# Substitutions in a minibinder against an ester cyclase

The target is an ester cyclase from the Terrabacteria group.

Target sequence: MPVPPSPFLRPPHPHSSPRRRGMTDVKDSATRFIRAFNAHDENALRVLNHPSGTFEAPGGIKLRGQDAIGYTMTWLKACPDSKLTVRNELISGPWVVDEVTFEGTHQGPLEGPAGTIPATGKKLVVKAVLITRYENELAIESRVCFDQVDLLTQLGVMPTLATATV

Starting binder sequence: SRALRHAMLVLKHWQESGAAIRRIRRDGKGPDYRRDVRRALHGLRMMRHYAEIDVQKAMYRAQRARFRRAVREAR

Folding the sequences together gives this model.
Amino acid sequence: MPVPPSPFLRPPHPHSSPRRRGMTDVKDSATRFIRAFNAHDENALRVLNHPSGTFEAPGGIKLRGQDAIGYTMTWLKACPDSKLTVRNELISGPWVVDEVTFEGTHQGPLEGPAGTIPATGKKLVVKAVLITRYENELAIESRVCFDQVDLLTQLGVMPTLATATV
Amino acid sequence: SRALRHAMLVLKHWQESGAAIRRIRRDGKGPDYRRDVRRALHGLRMMRHYAEIDVQKAMYRAQRARFRRAVREAR
């Protein structure tokens, strides 16, 4: 009389079903962007950007496609020790809003459309807001907002604003 | 203050000369070339005039180098 066999686990491959998408996908995409930025990883940044994506930054900067990644790379190259810290994150449908702090040391030339600010050695602490709309997990519309006067003051291009006495 | 007004003027002319230089690089010796050269030179003169501190002077020298390169390469 055969004895009942011992139980064995079958190979792990249970049924799969489509998982929910949308809000989780945009949060994951935003997290990958912050990680790519902090790793100074140009290829990772490029794969997160929609080929037709748009990008806006202070000073009337409007860029498309891979030129948007070029803007990010100018900052990473000018500040090789830079990083973003997320202070707050808001999600609404396809939109992610990240309140961030950028920290870095201005050790290389900061190249921009107006020209170059040669390395100043200044330590930068810049509060910014990143606003991104995702389509199929890719950034299709992005903008960064920060105080340009504050940045230029930290770089030493402008004097600190004096408080007038009335 | 005078220092703030001068810094703003350096930045204004940095942006204006930068735009003219970009048009020279993009378009070469097209219909607007002489105008863009005049605008770039005017902006450079104003940056030089108002620059008071080392970083502003360094920005002027870098912009001047960008201008000279753009003119040299214009076709």

All structures and binding effects here are computed from modelled interfaces, not measured.

## A7→R, L11→R and R22→Q

The candidate carrying A7→R, L11→R and R22→Q is far less likely to bind than the starting design, by the model. In binder helix 1, A7 rests on target M158, L11 on target L152, V157 and M158, and R22 hydrogen-bonds to the backbone of target P113. The candidate has no reliable pose. Long, charged arginines plausibly suit this nonpolar patch poorly, although the change at 22 may also contribute.

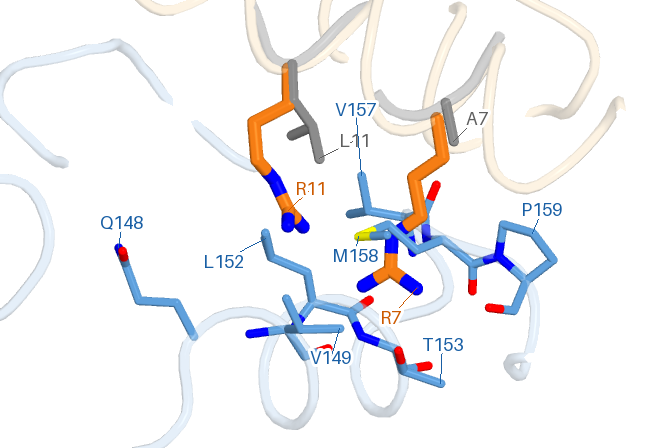
L11→R and A7→R overlaid on the earlier pose near target L152, V157 and M158, with old side chains gray, new ones orange and target residues blue. These views use one predicted model apiece and draw its polar contacts as dashes; the description keeps to bonds found in a majority of the models.

## L4→E, R22→K and V55→K

The calculation strongly disfavors L4→E, R22→K and V55→K, so the starting design remains the incumbent. Binder L4 lies against target P159 and L161, and V55, in helix 3, against target T120, G156 and V157. The candidate cannot be placed with confidence. Two nonpolar contact residues become charged, which probably makes them costly to bury, and lysine may not reproduce the hydrogen bond of R22.

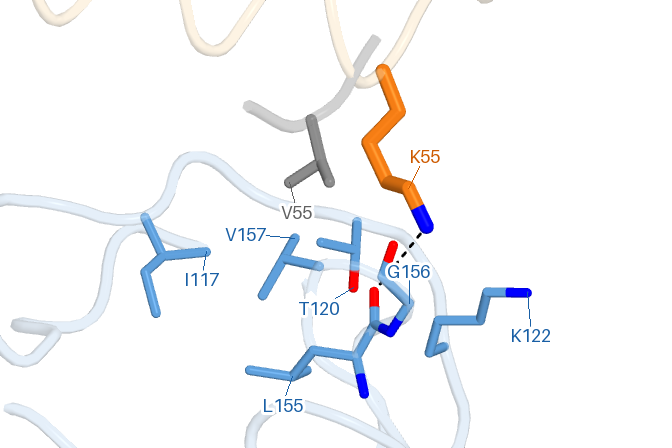
V55→K beside target T120, G156 and V157.

## G18→W and R22→I

Together, G18→W and R22→I are predicted to be highly deleterious. Binder G18, in helix 1, only grazes target P113 and A114, close to where R22 bonds. No dependable pose emerges. Tryptophan may be too large for the space over glycine, and an isoleucine side chain cannot donate a hydrogen bond.

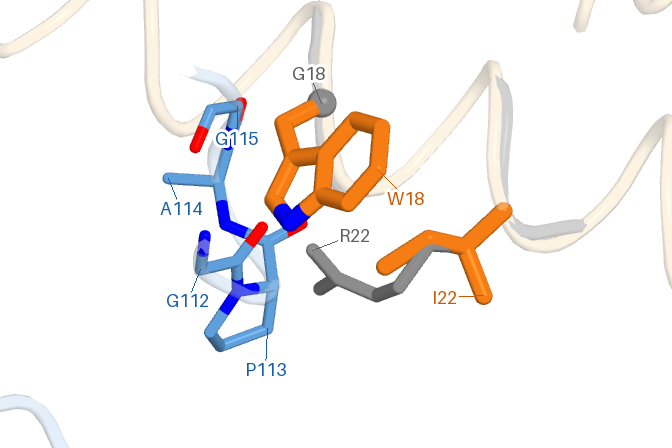
G18→W and R22→I overlaid on the earlier pose, with target G112 through G115.

## A3→K, M8→R and L11→F

The combination of A3→K, M8→R and L11→F is predicted to be neutral, and the incumbent stays. In binder helix 1, K3 skims target P159 as alanine does, and R8 keeps the contact with target M158, perhaps through its aliphatic stem. Binder F11 retains target L152 and M158 but loses V157. Positive charge thus appears tolerable at positions 3 and 8, at least in this combination.

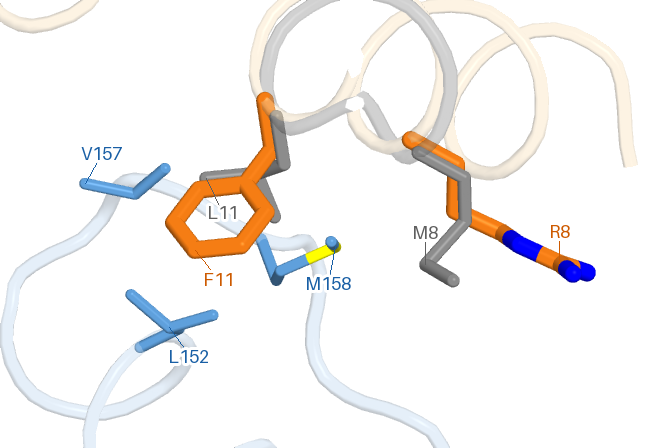
L11→F and M8→R with target L152, V157 and M158.

## A7→L and G18→A

With A7→L and G18→A, the design is much less likely to bind, by the model. Both substitutions enlarge small helix 1 residues: A7 sits on target M158, and G18 at the edge of target P113 and A114. The model finds no convincing pose. Added bulk may hold the helix away from the target, but the two positions cannot be separated.

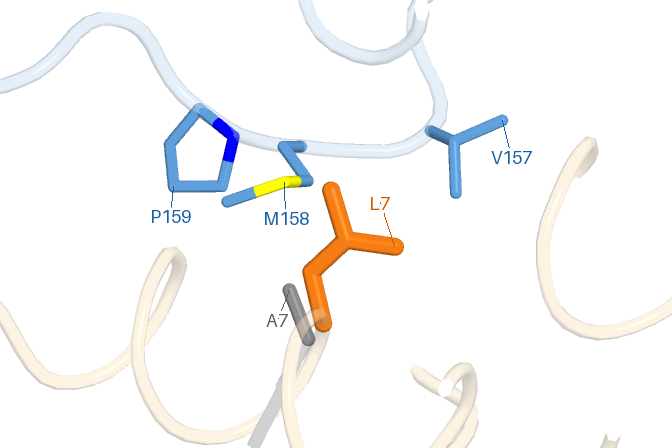
A7→L overlaid on the earlier pose near target V157, M158 and P159.

## R22→Q and A62→G

The pair R22→Q and A62→G is disfavored by the calculation. In the incumbent, R22 bonds to the backbone of target P113, and A62, in helix 3, meets target P118. The candidate's placement is uncertain. Glutamine may be too short for the bond, while glycine removes a contacting methyl group and tends to destabilize helices.

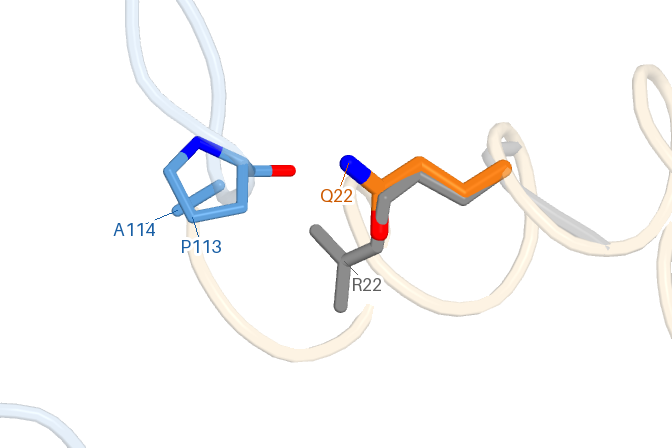
R22→Q overlaid on the earlier pose beside target P113 and A114.

## W14→F and V55→A

A large deleterious effect is predicted for W14→F with V55→A. Binder W14, in helix 1, spans target A114, G115, T116 and I117, while binder V55 covers target T120, G156 and V157. Both side chains shrink, and no reliable pose results. One possible cause is that phenylalanine covers less of this extended target segment than the broader indole ring does.

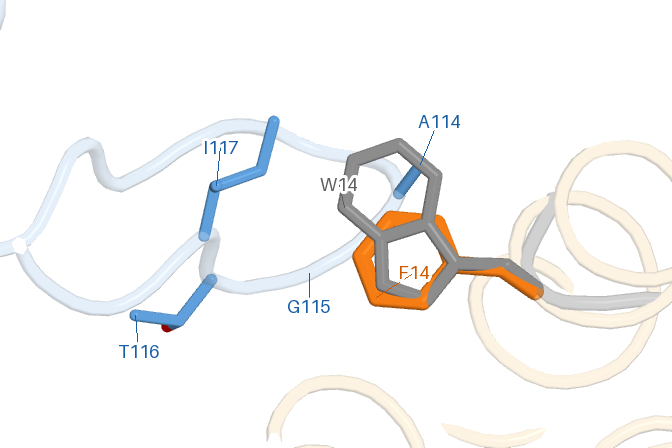
W14→F overlaid on the earlier pose along target A114 through I117.

## Y33→F and V55→A

The calculation favors Y33→F with V55→A, and this candidate becomes the incumbent. Binder position 33, in helix 2, has no consistent target contact with either ring. Binder A55 keeps target V157 but no longer sits firmly on T120 or G156, and binder M8 loses its contact with target M158. These reduced contacts do not explain the gain; removing the tyrosine hydroxyl might improve the binder's own packing. Because V55→A is tolerated here, W14→F is the likelier liability in the preceding candidate.

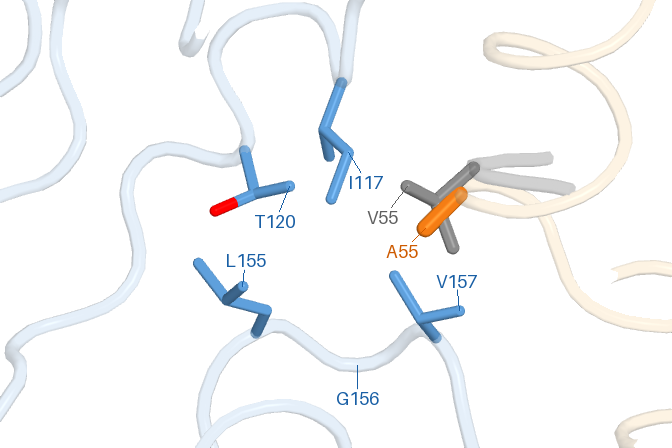
V55→A near target T120, G156 and V157.

## L4→A and Q56→R

Introducing L4→A and Q56→R makes binding far less likely, by the model. In the new incumbent, L4 only brushes target M158 and P159, whereas Q56, in helix 3, hydrogen-bonds to the backbone of target V157. The candidate lacks a trustworthy pose. Arginine's different length and bonding geometry may break that bond, although a cost from shortening L4 is not excluded.

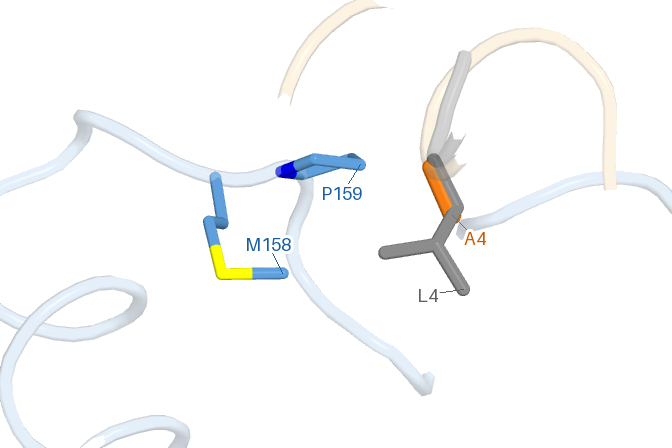
L4→A overlaid on the earlier pose beside target M158 and P159.

## A3→N, Q56→A and R66→Y

The set A3→N, Q56→A and R66→Y is strongly disfavored by the calculation. The incumbent's A3 rests on target P159, and its R66, in helix 3, bonds to the backbone of target A114 while lying against G115. No pose is well supported for the candidate. Alanine cannot supply the side-chain bond of Q56, and tyrosine is unlikely to mimic arginine, so two links to the target backbone may fail together.

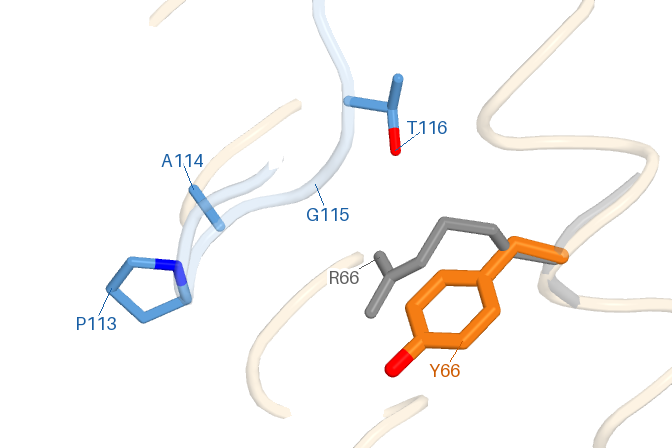
R66→Y overlaid on the earlier pose near target P113 through T116.

## H49→R and I53→D

The substitutions H49→R and I53→D are predicted to be beneficial, and both are carried forward. Binder position 49, in helix 2, makes no persistent target contact before or after. In the following loop, I53 lightly touches target G156 through P159, whereas D53 skims only G156. The contacts offer no clear explanation. Aspartate may suit an exposed loop better than isoleucine, or arginine may stabilize helix 2.

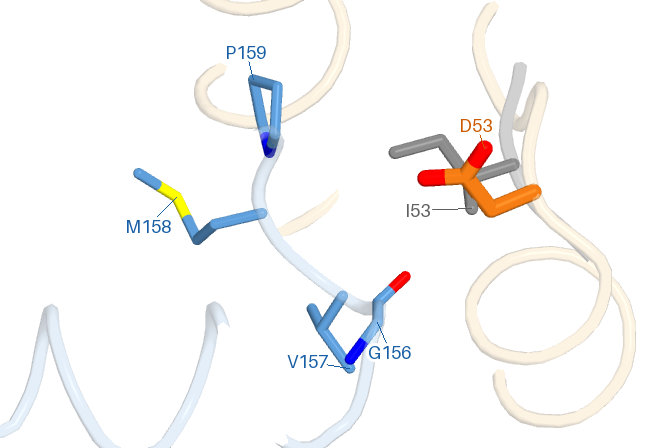
I53→D beside target G156 through P159.

## V10→F, D53→S and A55→V

The candidate with V10→F, D53→S and A55→V is far more likely to bind, by the model, and becomes the incumbent. Binder S53 hydrogen-bonds to the backbone of target G156, which aspartate only grazes. The restored V55 sits against target T120, G156 and V157, where A55 makes only marginal contact. Binder F10, in helix 1, has no stable target contact, like the valine it replaces, and binder A62 loosens from target P118.

A short hydroxyl side chain beside a branched nonpolar one plausibly matches this target loop, which offers both free backbone and hydrophobic surface. No single substitution can take the credit, however, and F10 may act through the binder's fold.

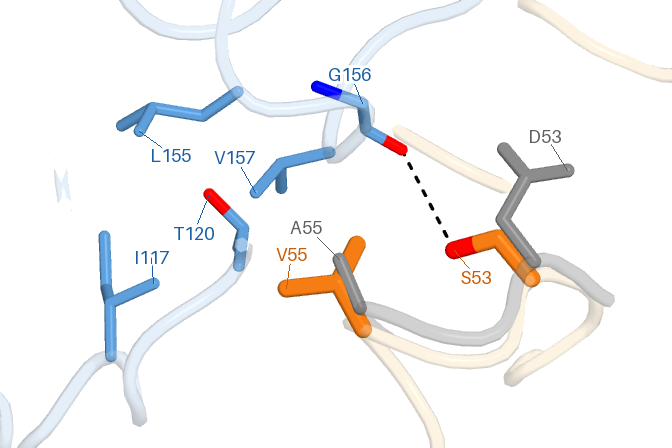
A55→V and D53→S with target T120, G156 and V157.

## S53→Q and R66→Q

In combination, S53→Q and R66→Q are predicted to be deleterious. Binder Q53 loses the bond to target G156 and hardly reaches that residue. Binder Q66 gains a hydrogen bond to target T116 but gives up arginine's backbone bond to target A114 and contact with G115. The new bond apparently fails to compensate, suggesting that side-chain length matters as well as polarity.

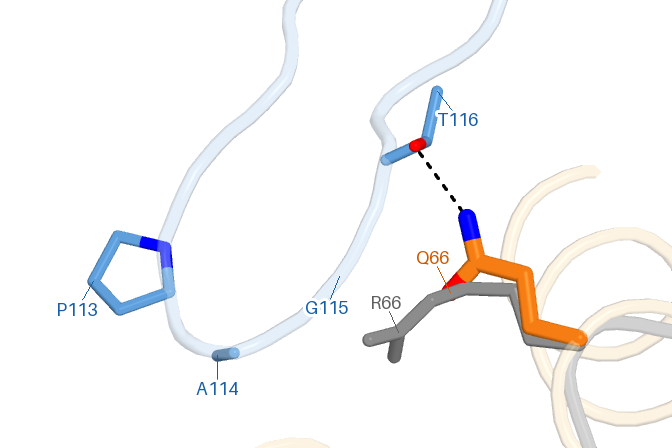
R66→Q near target A114, G115 and T116.

## M59→Q and A62→I

The calculation heavily disfavors M59→Q with A62→I. In binder helix 3, M59 bridges target I117 and V157, whereas Q59 reaches only I117. Binder I62 presses on target T116 and P118, which alanine merely skims, and binder A7 gains target P159. A polar amide between two hydrophobic target residues may cost more than these additions return, or the β-branched isoleucine may fit the helix poorly.

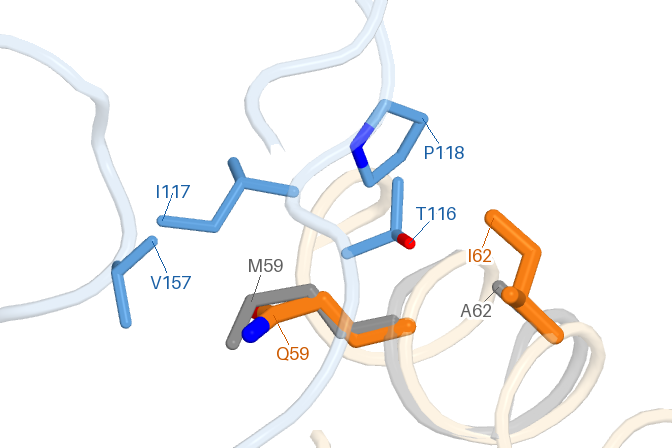
M59→Q and A62→I with target T116, I117, P118 and V157.

## A3→W and L4→M

With A3→W and L4→M, the candidate is about as likely to bind as the incumbent, by the model, and is not kept. Binder W3 contacts target P159 just as alanine does. Binder M4 extends leucine's contact with target P159 to M158 and L161. Extra nonpolar surface at the start of helix 1 seems to add little, perhaps because it lies at the rim of the interface.

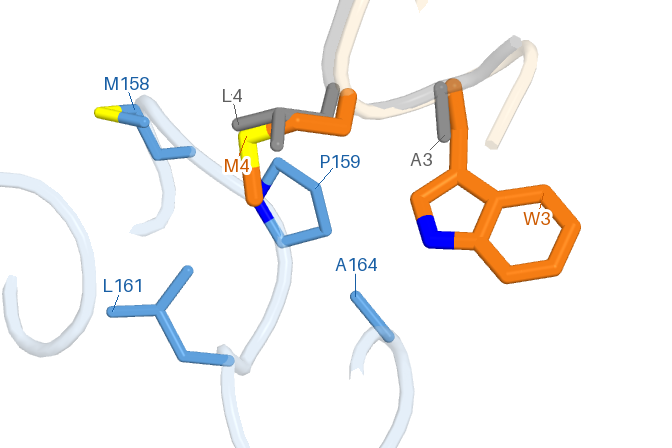
L4→M and A3→W beside target M158, P159 and L161.

## L11→F, Q15→L and A58→L

Jointly, L11→F, Q15→L and A58→L are predicted to be severely deleterious. Binder F11 contacts target L152 in place of V157 and M158, and L15, in helix 1, largely loses glutamine's contact with target A114. Binder L58, in helix 3, stays on target P118, and binder A7 gains target P159. L11→F also occurs in an earlier neutral candidate, where it retains target M158, so the penalty may reflect its different surroundings or the other two substitutions.

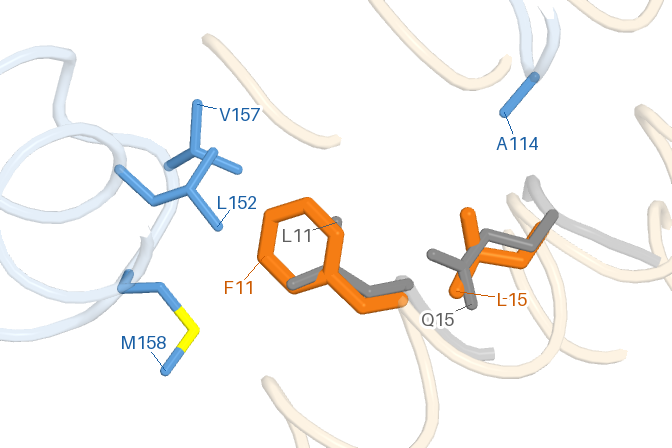
L11→F and Q15→L with target A114, L152, V157 and M158.

## A7→V, Q56→M and M59→F

The candidate bearing A7→V, Q56→M and M59→F is disfavored by the calculation by a wide margin. Binder V7 spreads from target M158 to V157 and P159, and binder F59 adds target P118 to I117 and V157. Binder M56, however, loses the backbone bond to target V157. Elsewhere in the binder, L11 trades target M158 for L152, A62 regains target P118, and V55 loses target T120 and V157. The missing bond, or displacement by bulkier side chains, may outweigh the new contacts.

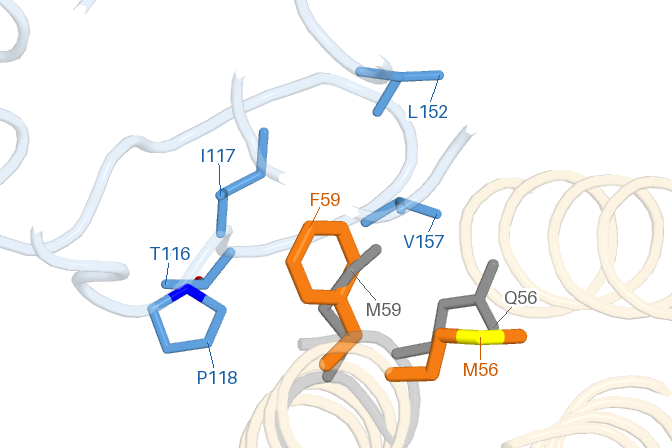
M59→F and Q56→M with target I117, P118 and V157.

## The resulting design

The best design overall is the incumbent established by V10→F, D53→S and A55→V. It differs from the start by V10→F, Y33→F, H49→R and I53→S, with position 55 back at valine. By the model, it is far more likely to bind than the starting design, and its interface is predicted with confidence.

Final binder sequence: SRALRHAMLFLKHWQESGAAIRRIRRDGKGPDFRRDVRRALHGLRMMRRYAESDVQKAMYRAQRARFRRAVREAR

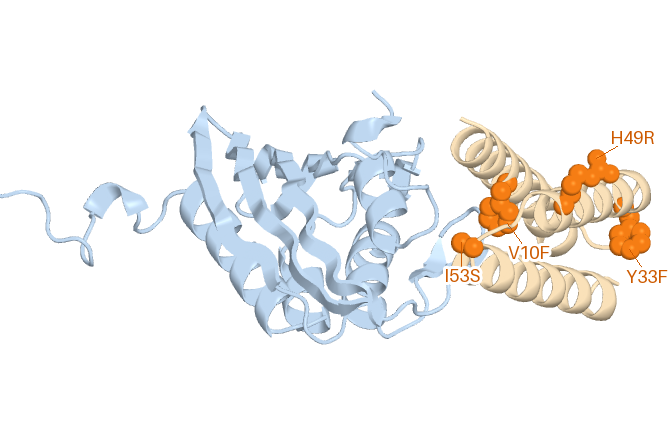
The whole final complex, with the target pale blue, the binder pale orange and side chains that differ from the start as orange spheres.

## What the predictions favor

The predictions favor a binder that covers two target segments, P113 to T120 and G156 to P159, with closely fitted nonpolar side chains. On the binder, L11 meets target V157 and M158, the broad ring of W14 covers target A114, G115 and I117, and the flexible M59 bridges target I117 and V157. Binder position 55 suits a compact nonpolar residue, valine in the best design, although alanine is tolerated.

Around this core, the predictions favor hydrogen bonds to the target backbone: long arginines at binder positions 22 and 66 reach target P113 and A114, a short serine at 53 reaches target G156, and glutamine at 56 reaches target V157. Binder Q63 also bonds to target A114 but is untested. Binder F10, F33 and R49 accompany predicted gains without steady target contact, so any contribution is probably indirect.

The calculation argues against charge at binder positions 4, 7, 11 and 55, extra bulk at 7 and 18, and replacement of W14, M59 or the tested backbone-bonding residues. Positions 3 and 8 appear more permissive. These preferences are inferred from grouped substitutions, and they suggest that added contact area alone does not improve predicted binding.